Student: The target is a toxin from Actinomycetes: MEVKDSALKHGVRPEDIRHALVNVIIVHFFDDYRMVVGPARDGSLLEVAVNRSSEVIHAMPVRPKFLRRK

The starting nanobody, numbered sequentially along its chain, is: EVQLVESGGGLVRAGGSLRLSCAASLRFLSGVLWDFGWFRQDPGKEREFVAAIRWDDGRTSYPDSVKGRFTISKDNARNAVYLQMNNLKPEDTAVYYCAVGRVVVRDAEVYNYWGQGTQVTVSS

In silico complex, binder last:
């Protein structure tokens, strides 16, 4: 799994990023990336962005705006 | 649930070509978008990433070991993906697996559903 430095800024560990990507709850589609909502290993929700090159570019505790399925 | 059916494996001489197919079940029509990957595995080793395609825009990804030789493609009408393998080498010998996940990354652990695998054997 390719994880860019930008995805590590908020202290989310790669193992928790992987856990969220396996257990996807919501996917939001944007022009240049997909924002995924899924749980870390402790069950807390993360937002994780994956770009068109299949790289993880962002990960942090989920913001409320991404908890809506629209 | 999602069911994946692989076909097209077999024995081929080095330098030859094979085309693998992977058909997905009708449950893909449930409104969940799934991306496809191909992986390969030798006995006793971890699965190695071979190719992936994003279902919505068709964007593809390959490791350097197969780039330029292998091509993944999709057929929306048939809910199928294909892996065209050209200029095959003995080191391409493996069981090839089709897999689906919610995002394309190269890590096999992220993919949710897997086919049964199809054997590809490349002889000198």
């Amino acid at each position: 799994m390719e994880v860019k430095d930008s995805a590590l800024k908020h202290g989310v560990r790669p193992e928790d990023i992987r856990h969220a990507l396996v257990n996807v709850i919501i996917v939001h589609f944007f022009d240049d990336y997909r924002m995924v909502v899924g749980p870390a290993r402790d069950g807390s929700l993360l937002e994780v962005a994956v770009n068109r090159s299949s790289e993880v570019i962002h990960a942090m505790p989920v913001r409320p705006k991404f908890l809506r399925r629209k | 649930e999602v069911q994946l059916v692989e076909s097209g494996g077999g024995l081929v001489r080095a330098g030859g070509s094979l085309r693998l197919s992977c058909a997905a079940s009708l449950r893909f029509l449930s409104g969940v978008l799934w991306d496809f990957g191909w992986f390969r595995q030798d006995p006793g080793k971890e699965r190695e990433f071979v190719a992936a395609i994003r279902w919505d825009d068709g964007r593809t990804s390959y490791p350097d070991s197969v780039k330029g030789r292998f091509t993944i493609s999709k057929d929306n009408a048939r809910n199928a993906v294909y892996l065209q393998m050209n200029n095959l080498k003995p080191e391409d010998t493996a069981v090839y697996y089709c897999a689906v996940g919610r995002v394309v990354v190269r890590d096999a652990e992220v993919y949710n559903y897997w086919g049964q695998g199809t054997q590809v054997t490349v002889s000198s």

Tutor: Every structure and effect on binding here is a computed prediction, not a measurement.

Student: Binder R59 in CDR2 lies against target R52. In CDR3, V105 grazes target L21, V50 and S54, while D107 touches target M1 and forms a salt bridge with R18. Does R59K+V105I+D107S undermine predicted binding?

Tutor: Yes, it does, so the start remains the current lead. The complex has no reliable pose. Losing the salt bridge may matter, but the three changes cannot be separated.

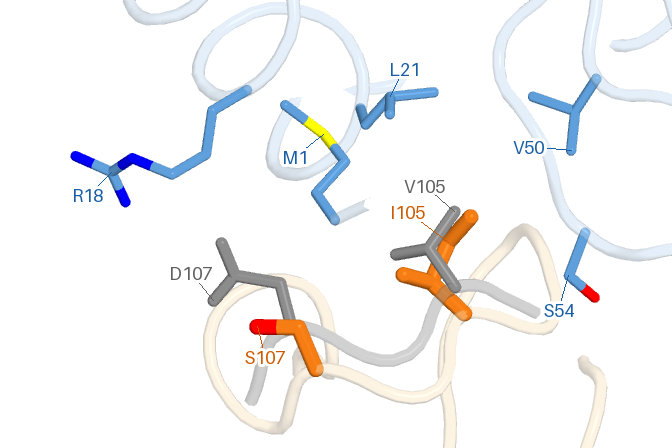
V105I and D107S, with old side chains gray, new ones orange, and target M1, R18, L21, V50 and S54 blue. Only one of the repeated predictions is pictured each time, with dashes for its possible hydrogen bonds; the text goes by what most predictions agree on, which may be fewer bonds.

Student: Binder D35 in CDR1 and D56 in CDR2 both form salt bridges with target R34, and V104's backbone hydrogen-bonds to target S54. Does D35W+D56V+V104Q improve predicted affinity?

Tutor: No, it drops sharply, and no binding arrangement is clear. Removing both acidic partners of target R34 is a plausible cause.

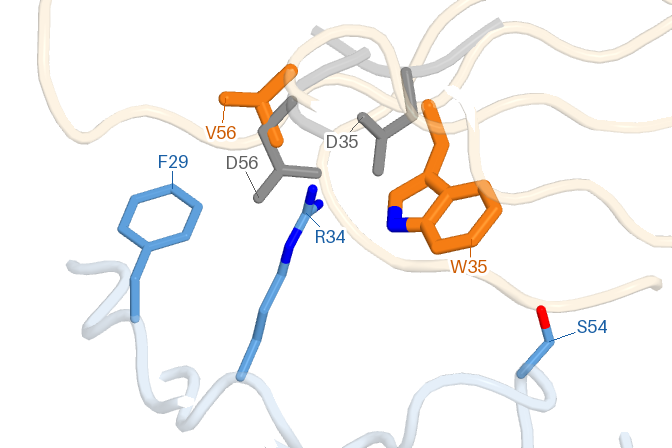
D35W and D56V overlaid on the earlier pose, with target F29, R34 and S54.

Student: Binder E109 in CDR3 rests against target R18 and pairs with its charge. Up, down or flat: where does E109R take modelled binding?

Tutor: Up, and this design becomes the current lead. R109 still rests on target R18, now positive beside positive. Elsewhere, binder V103 gains contact with target V50, and binder R54's charge is no longer close to target R52's. Those shifts may help, since the local chemistry doesn't explain the gain.

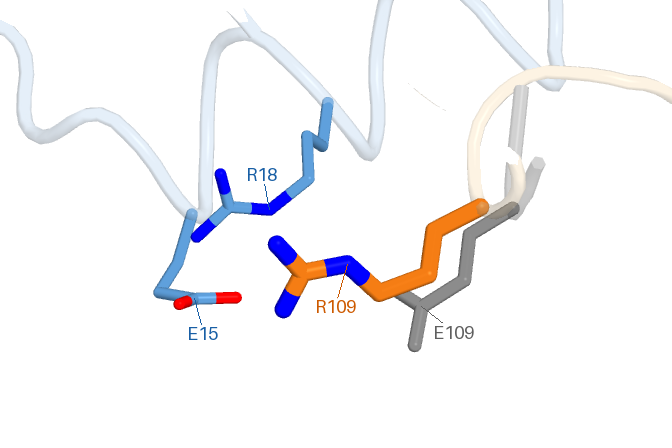
E109R beside target E15 and R18.

Student: Binder R59 presses against target R52, another positive side chain. Does R59S undermine what the current lead does well?

Tutor: No, it is predicted to build on it, and joins E109R in the current lead. The serine only brushes target R52, which gains a salt bridge with binder D57, while binder R102's backbone bonds to target R34. Removing the arginine probably eases repulsion and lets an acidic partner approach.

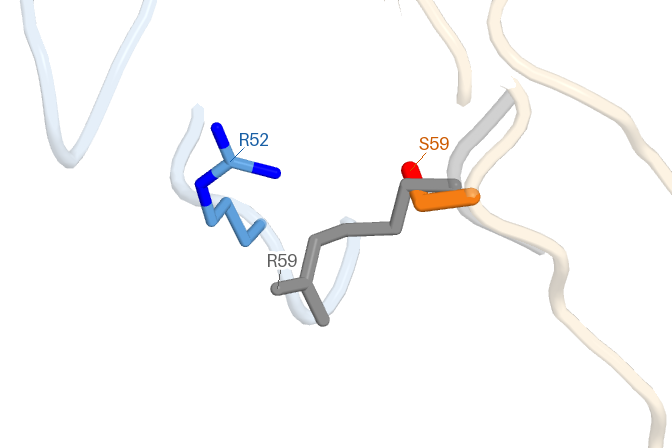
R59S beside target R52.

Student: Binder V104 holds target S54 through its backbone. Can you tell me whether V104A improves affinity?

Tutor: Predicted affinity is steady, so the current lead stays. Alanine keeps the hydrogen bond, as suits a contact that needs no particular side chain. Binder R106 gains a salt bridge with target E2, without evident benefit.

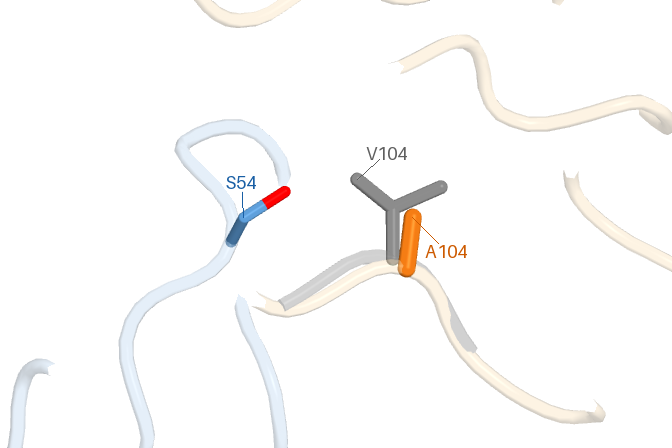
V104A beside target S54.

Student: Binder D56 touches target F29 as well as pairing with R34. Is predicted binding up, down or flat with D56Y?

Tutor: Flat, and the change is not kept. Tyrosine retains the F29 contact but loses the salt bridge. New hydrogen bonds from binder R54 to target S54 and the backbone of target R52 may compensate.

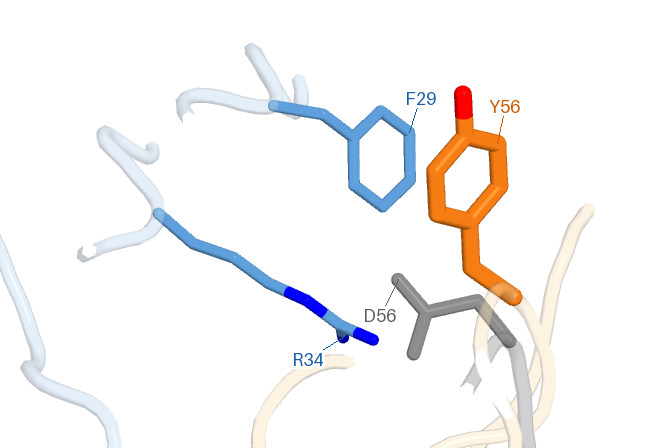
D56Y with target F29 and R34.

Student: Binder V105 now sits against target V50. Does V105T undermine the current lead?

Tutor: Yes, predicted binding weakens. Threonine loses that contact and only skims target L21 and S54. It is about valine's size, so its hydroxyl probably suits this greasy patch less well than a methyl group.

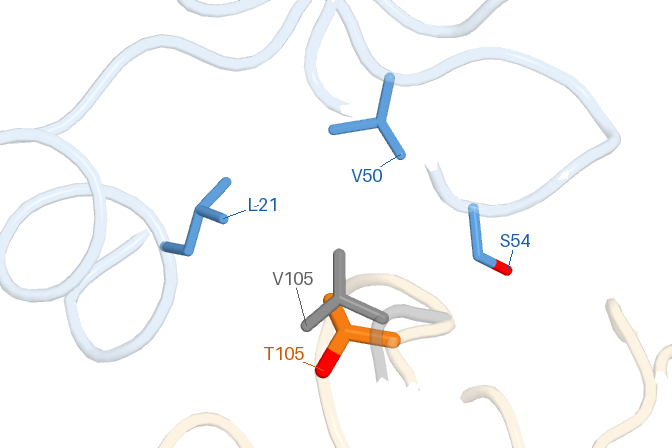
V105T among target L21, V50 and S54.

Student: Binder D107 touches target M1 and pairs with R18. Does D107M improve expected affinity?

Tutor: No, it falls steeply, with no dependable pose. Methionine cannot form the salt bridge, which this version of the binder seems to need.

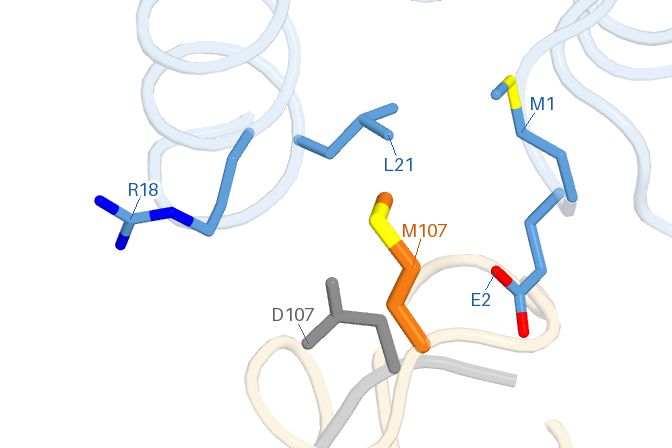
D107M with target M1, E2, R18 and L21.

Student: Binder L33 in CDR1 leans on target F29, R54 in CDR2 is near target R34 and R52, and R109 meets target R18. Up, down or flat for L33D+R54S+R109G?

Tutor: Far down in the prediction, and the binder's placement is uncertain. Putting a charge against the ring of target F29 could be costly, though any of the three changes may contribute.

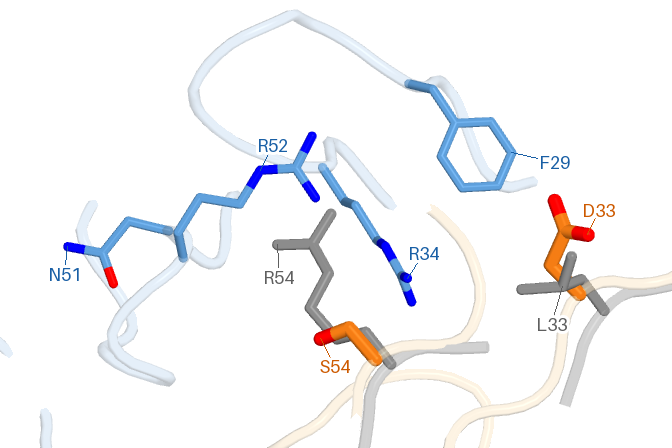
R54S and L33D with target F29, R34, N51 and R52.

Student: Binder R102 in CDR3 lies against target V24, and its backbone bonds to target R34. Does R102D undermine modelled binding?

Tutor: Yes, severely, and no convincing pose emerges. Aspartate reverses the charge and lacks the long aliphatic stem that may let arginine cover target V24. Either could matter.

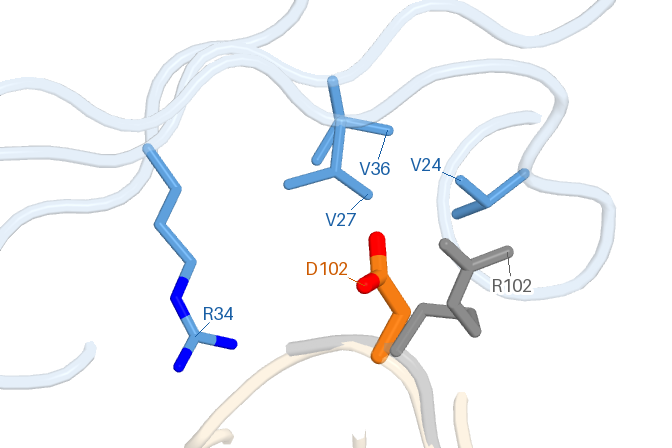
R102D overlaid on the earlier pose, with target V24, V27, R34 and V36.

Student: Binder R54 faces the like charges of target R34 and R52, V104 bonds to target S54, and D107 meets target M1 and R18. Does R54F+V104A+D107M improve affinity?

Tutor: Yes, predicted affinity improves greatly, and all three enter the current lead. F54 lies against both target arginines, A104 keeps the backbone bond, and M107 contacts target E2, V3 and R18. Binder D56 also gains a salt bridge with target R52.

Alone, V104A is neutral and D107M very harmful, which suggests that replacing a repelling charge with an aromatic ring matters. But R54F is not tried alone, so the gain belongs to the combination.

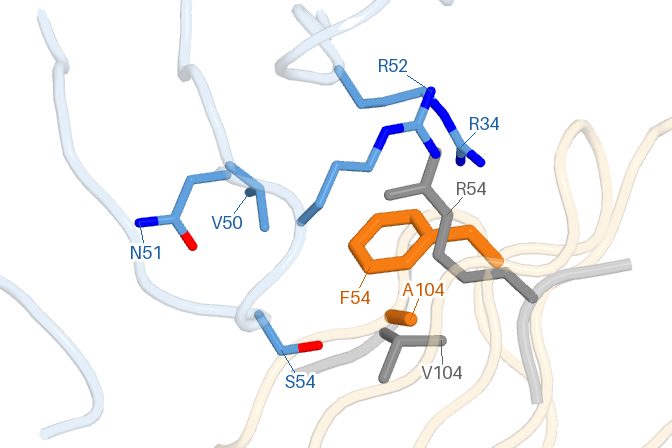
R54F and V104A with target R34, V50, R52 and S54.

Student: Binder L33 touches target F29, F54 meets target R34 and R52, and T60 in CDR2 hardly reaches R52. Does L33G+F54Y+T60A send predicted binding up, down or leave it flat?

Tutor: Far down. Y54 keeps both arginine contacts and adds hydrogen bonds to target R52 and S54, and A60 stays peripheral, but G33 has no stable contact. Losing leucine against target F29 is a likely cost, though the other changes are not cleared.

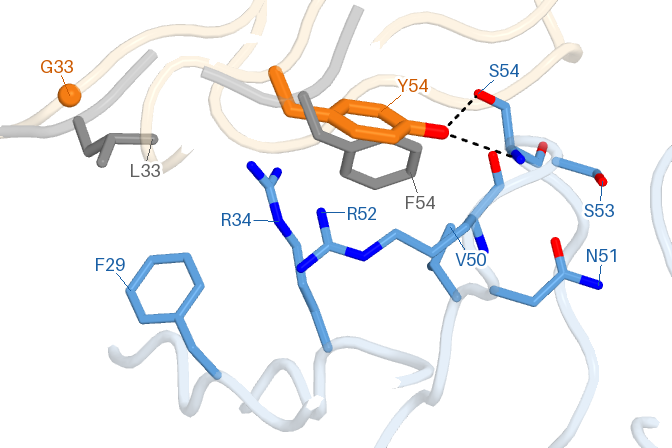
F54Y and L33G with target F29, R34, R52 and S54.

Student: Binder L33 meets target F29, M107 covers target E2, V3 and R18, and R109 is near that same arginine. Does L33T+M107D+R109F undermine the current lead?

Tutor: No, it keeps pace in the prediction, without being adopted. T33 still touches target F29, D107 restores the salt bridge with target R18, and F109 lies on target R18 and V22. Each replacement apparently offers a workable contact, although gains and losses could be cancelling.

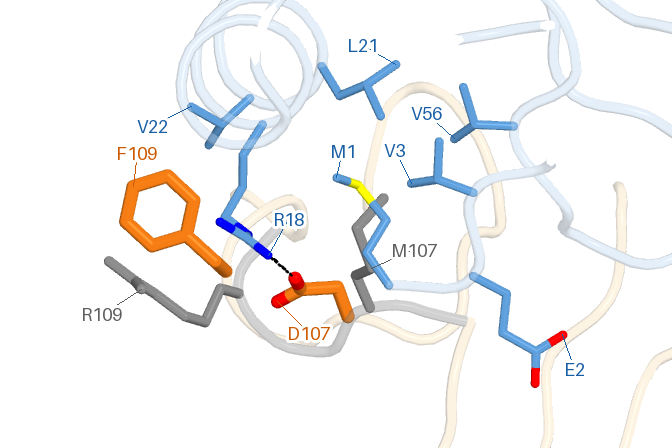
M107D and R109F with target M1, E2, V3, R18 and V22.

Student: Binder N112 in CDR3 hydrogen-bonds to the backbone of target V22. Does N112Y improve computed affinity?

Tutor: No, it drops. Tyrosine bonds to the backbone of target V24 instead, and binder R102 loses its own bond there. The longer side chain may displace a useful neighbour.

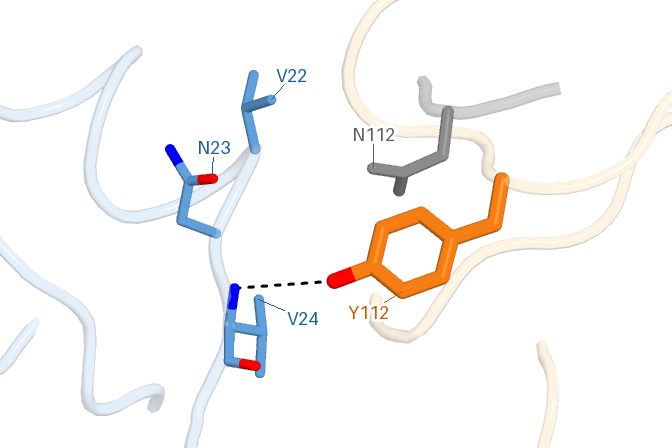
N112Y beside target V22, N23 and V24.

Student: Binder L33 contacts target F29, V105 contacts target V50, and M107 contacts target E2, V3 and R18. Up, down or flat for L33E+V105D+M107K?

Tutor: Predicted binding is far down, with no trustworthy pose. Three nonpolar side chains become charged, and burying them probably costs too much, though none can be singled out.

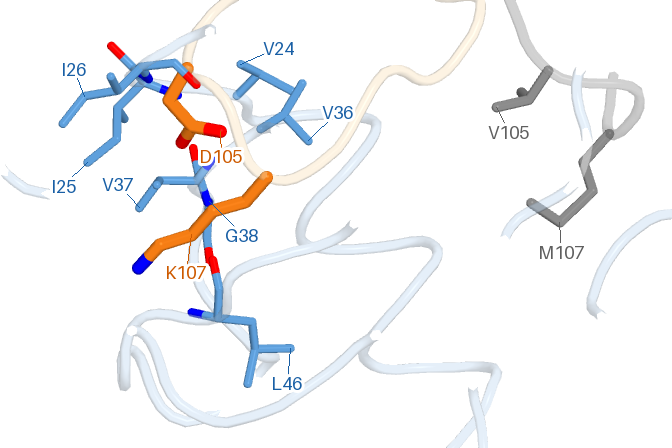
M107K and V105D overlaid on the earlier pose, with target V24, I25, I26 and V36.

Student: Binder F54 rests against target R34 and R52. Does F54I undermine predicted binding?

Tutor: Yes, heavily. Isoleucine keeps only the R34 contact, and binder R102 and V103 lose their hold on that target residue. Being hydrophobic seems insufficient here: a flat aromatic face probably accommodates both arginines better.

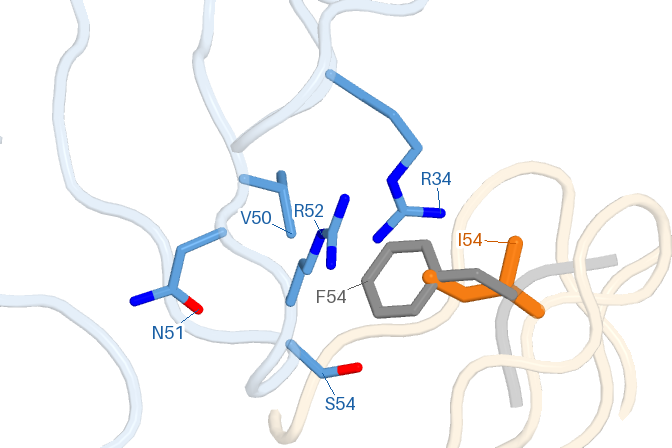
F54I with target R34, V50, R52 and S54.

Student: Binder V105 nestles against target V50. Does V105L improve modelled affinity?

Tutor: No, it drops a long way. Leucine reaches target L21, V50 and S54, but binder S61 loses its contacts with target S53 and S54, and binder R102 its bond to target V24. The extra bulk may wedge neighbouring parts of the interface apart.

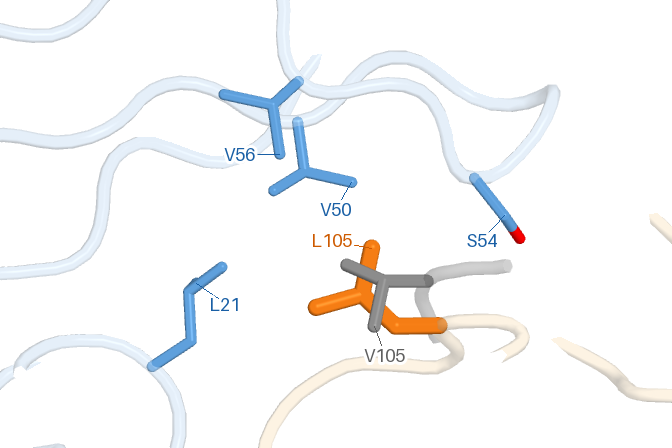
V105L among target L21, V50, S54 and V56.

Student: Binder D35 pairs with target R34, D56 pairs with target R34 and R52 while touching F29, and R109 is near target R18. Up, down or flat for D35S+D56L+R109T?

Tutor: Far down, by prediction. S35 has no lasting contact, L56 keeps only target F29, and T109 touches and backbone-bonds to target R18. Binder D57 picks up target R34, but binder L33 loses F29. Since positions 56 and 109 tolerate other changes, losing D35, or both acids together, is the likelier cause.

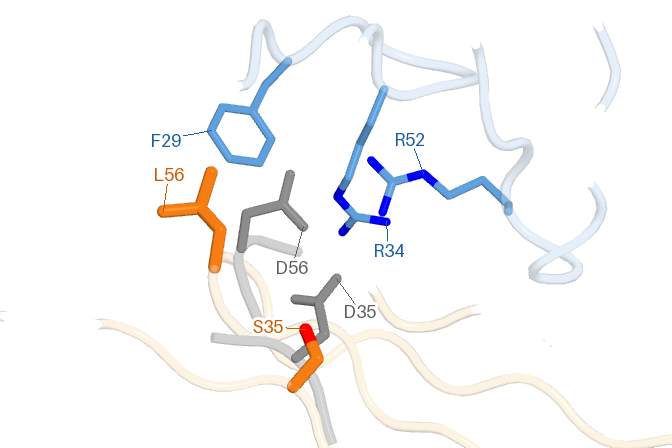
D56L and D35S with target F29, R34 and R52.

Student: Which design is best overall?

Tutor: The one carrying R54F+R59S+V104A+D107M+E109R, which has a confidently modelled interface and is predicted to bind far better than the start: EVQLVESGGGLVRAGGSLRLSCAASLRFLSGVLWDFGWFRQDPGKEREFVAAIFWDDGSTSYPDSVKGRFTISKDNARNAVYLQMNNLKPEDTAVYYCAVGRVAVRMARVYNYWGQGTQVTVSS

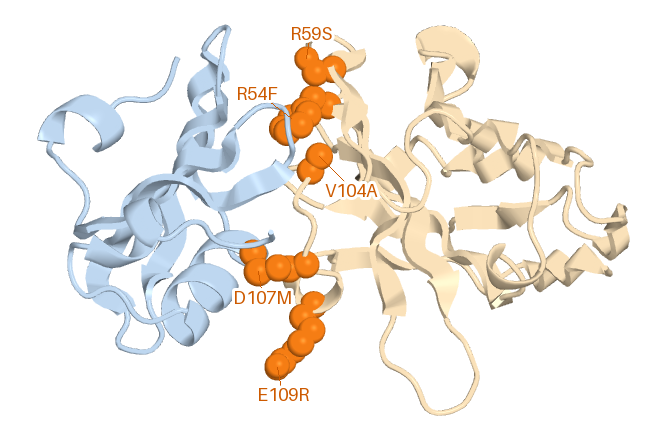
The whole final complex, with the target pale blue, the binder pale orange, and side chains that differ from the start as orange spheres.

Student: What does this target want from a binder?

Tutor: The predictions favor meeting target R34 and R52 with phenylalanine at binder position 54, acids at 35, 56 and 57, and a small serine at 59. Target F29 appears to want a side chain against it from position 33, such as leucine or perhaps threonine.

In CDR3, they favor arginine at 102 against target V24, valine at 105 against target V50, and asparagine at 112 for the backbone of target V22. Position 104 works through its backbone and accepts valine or alanine. Near target R18, position 109 does better with arginine than glutamate, while 107 takes aspartate, or methionine when accompanied by R54F+V104A.

They argue against isoleucine at 54, aspartate at 102, a larger or more polar residue at 105 and tyrosine at 112. Less certainly, because these changes come in groups, they warn against glycine or an acid at 33, and against removing the acids at 35 and 56 together.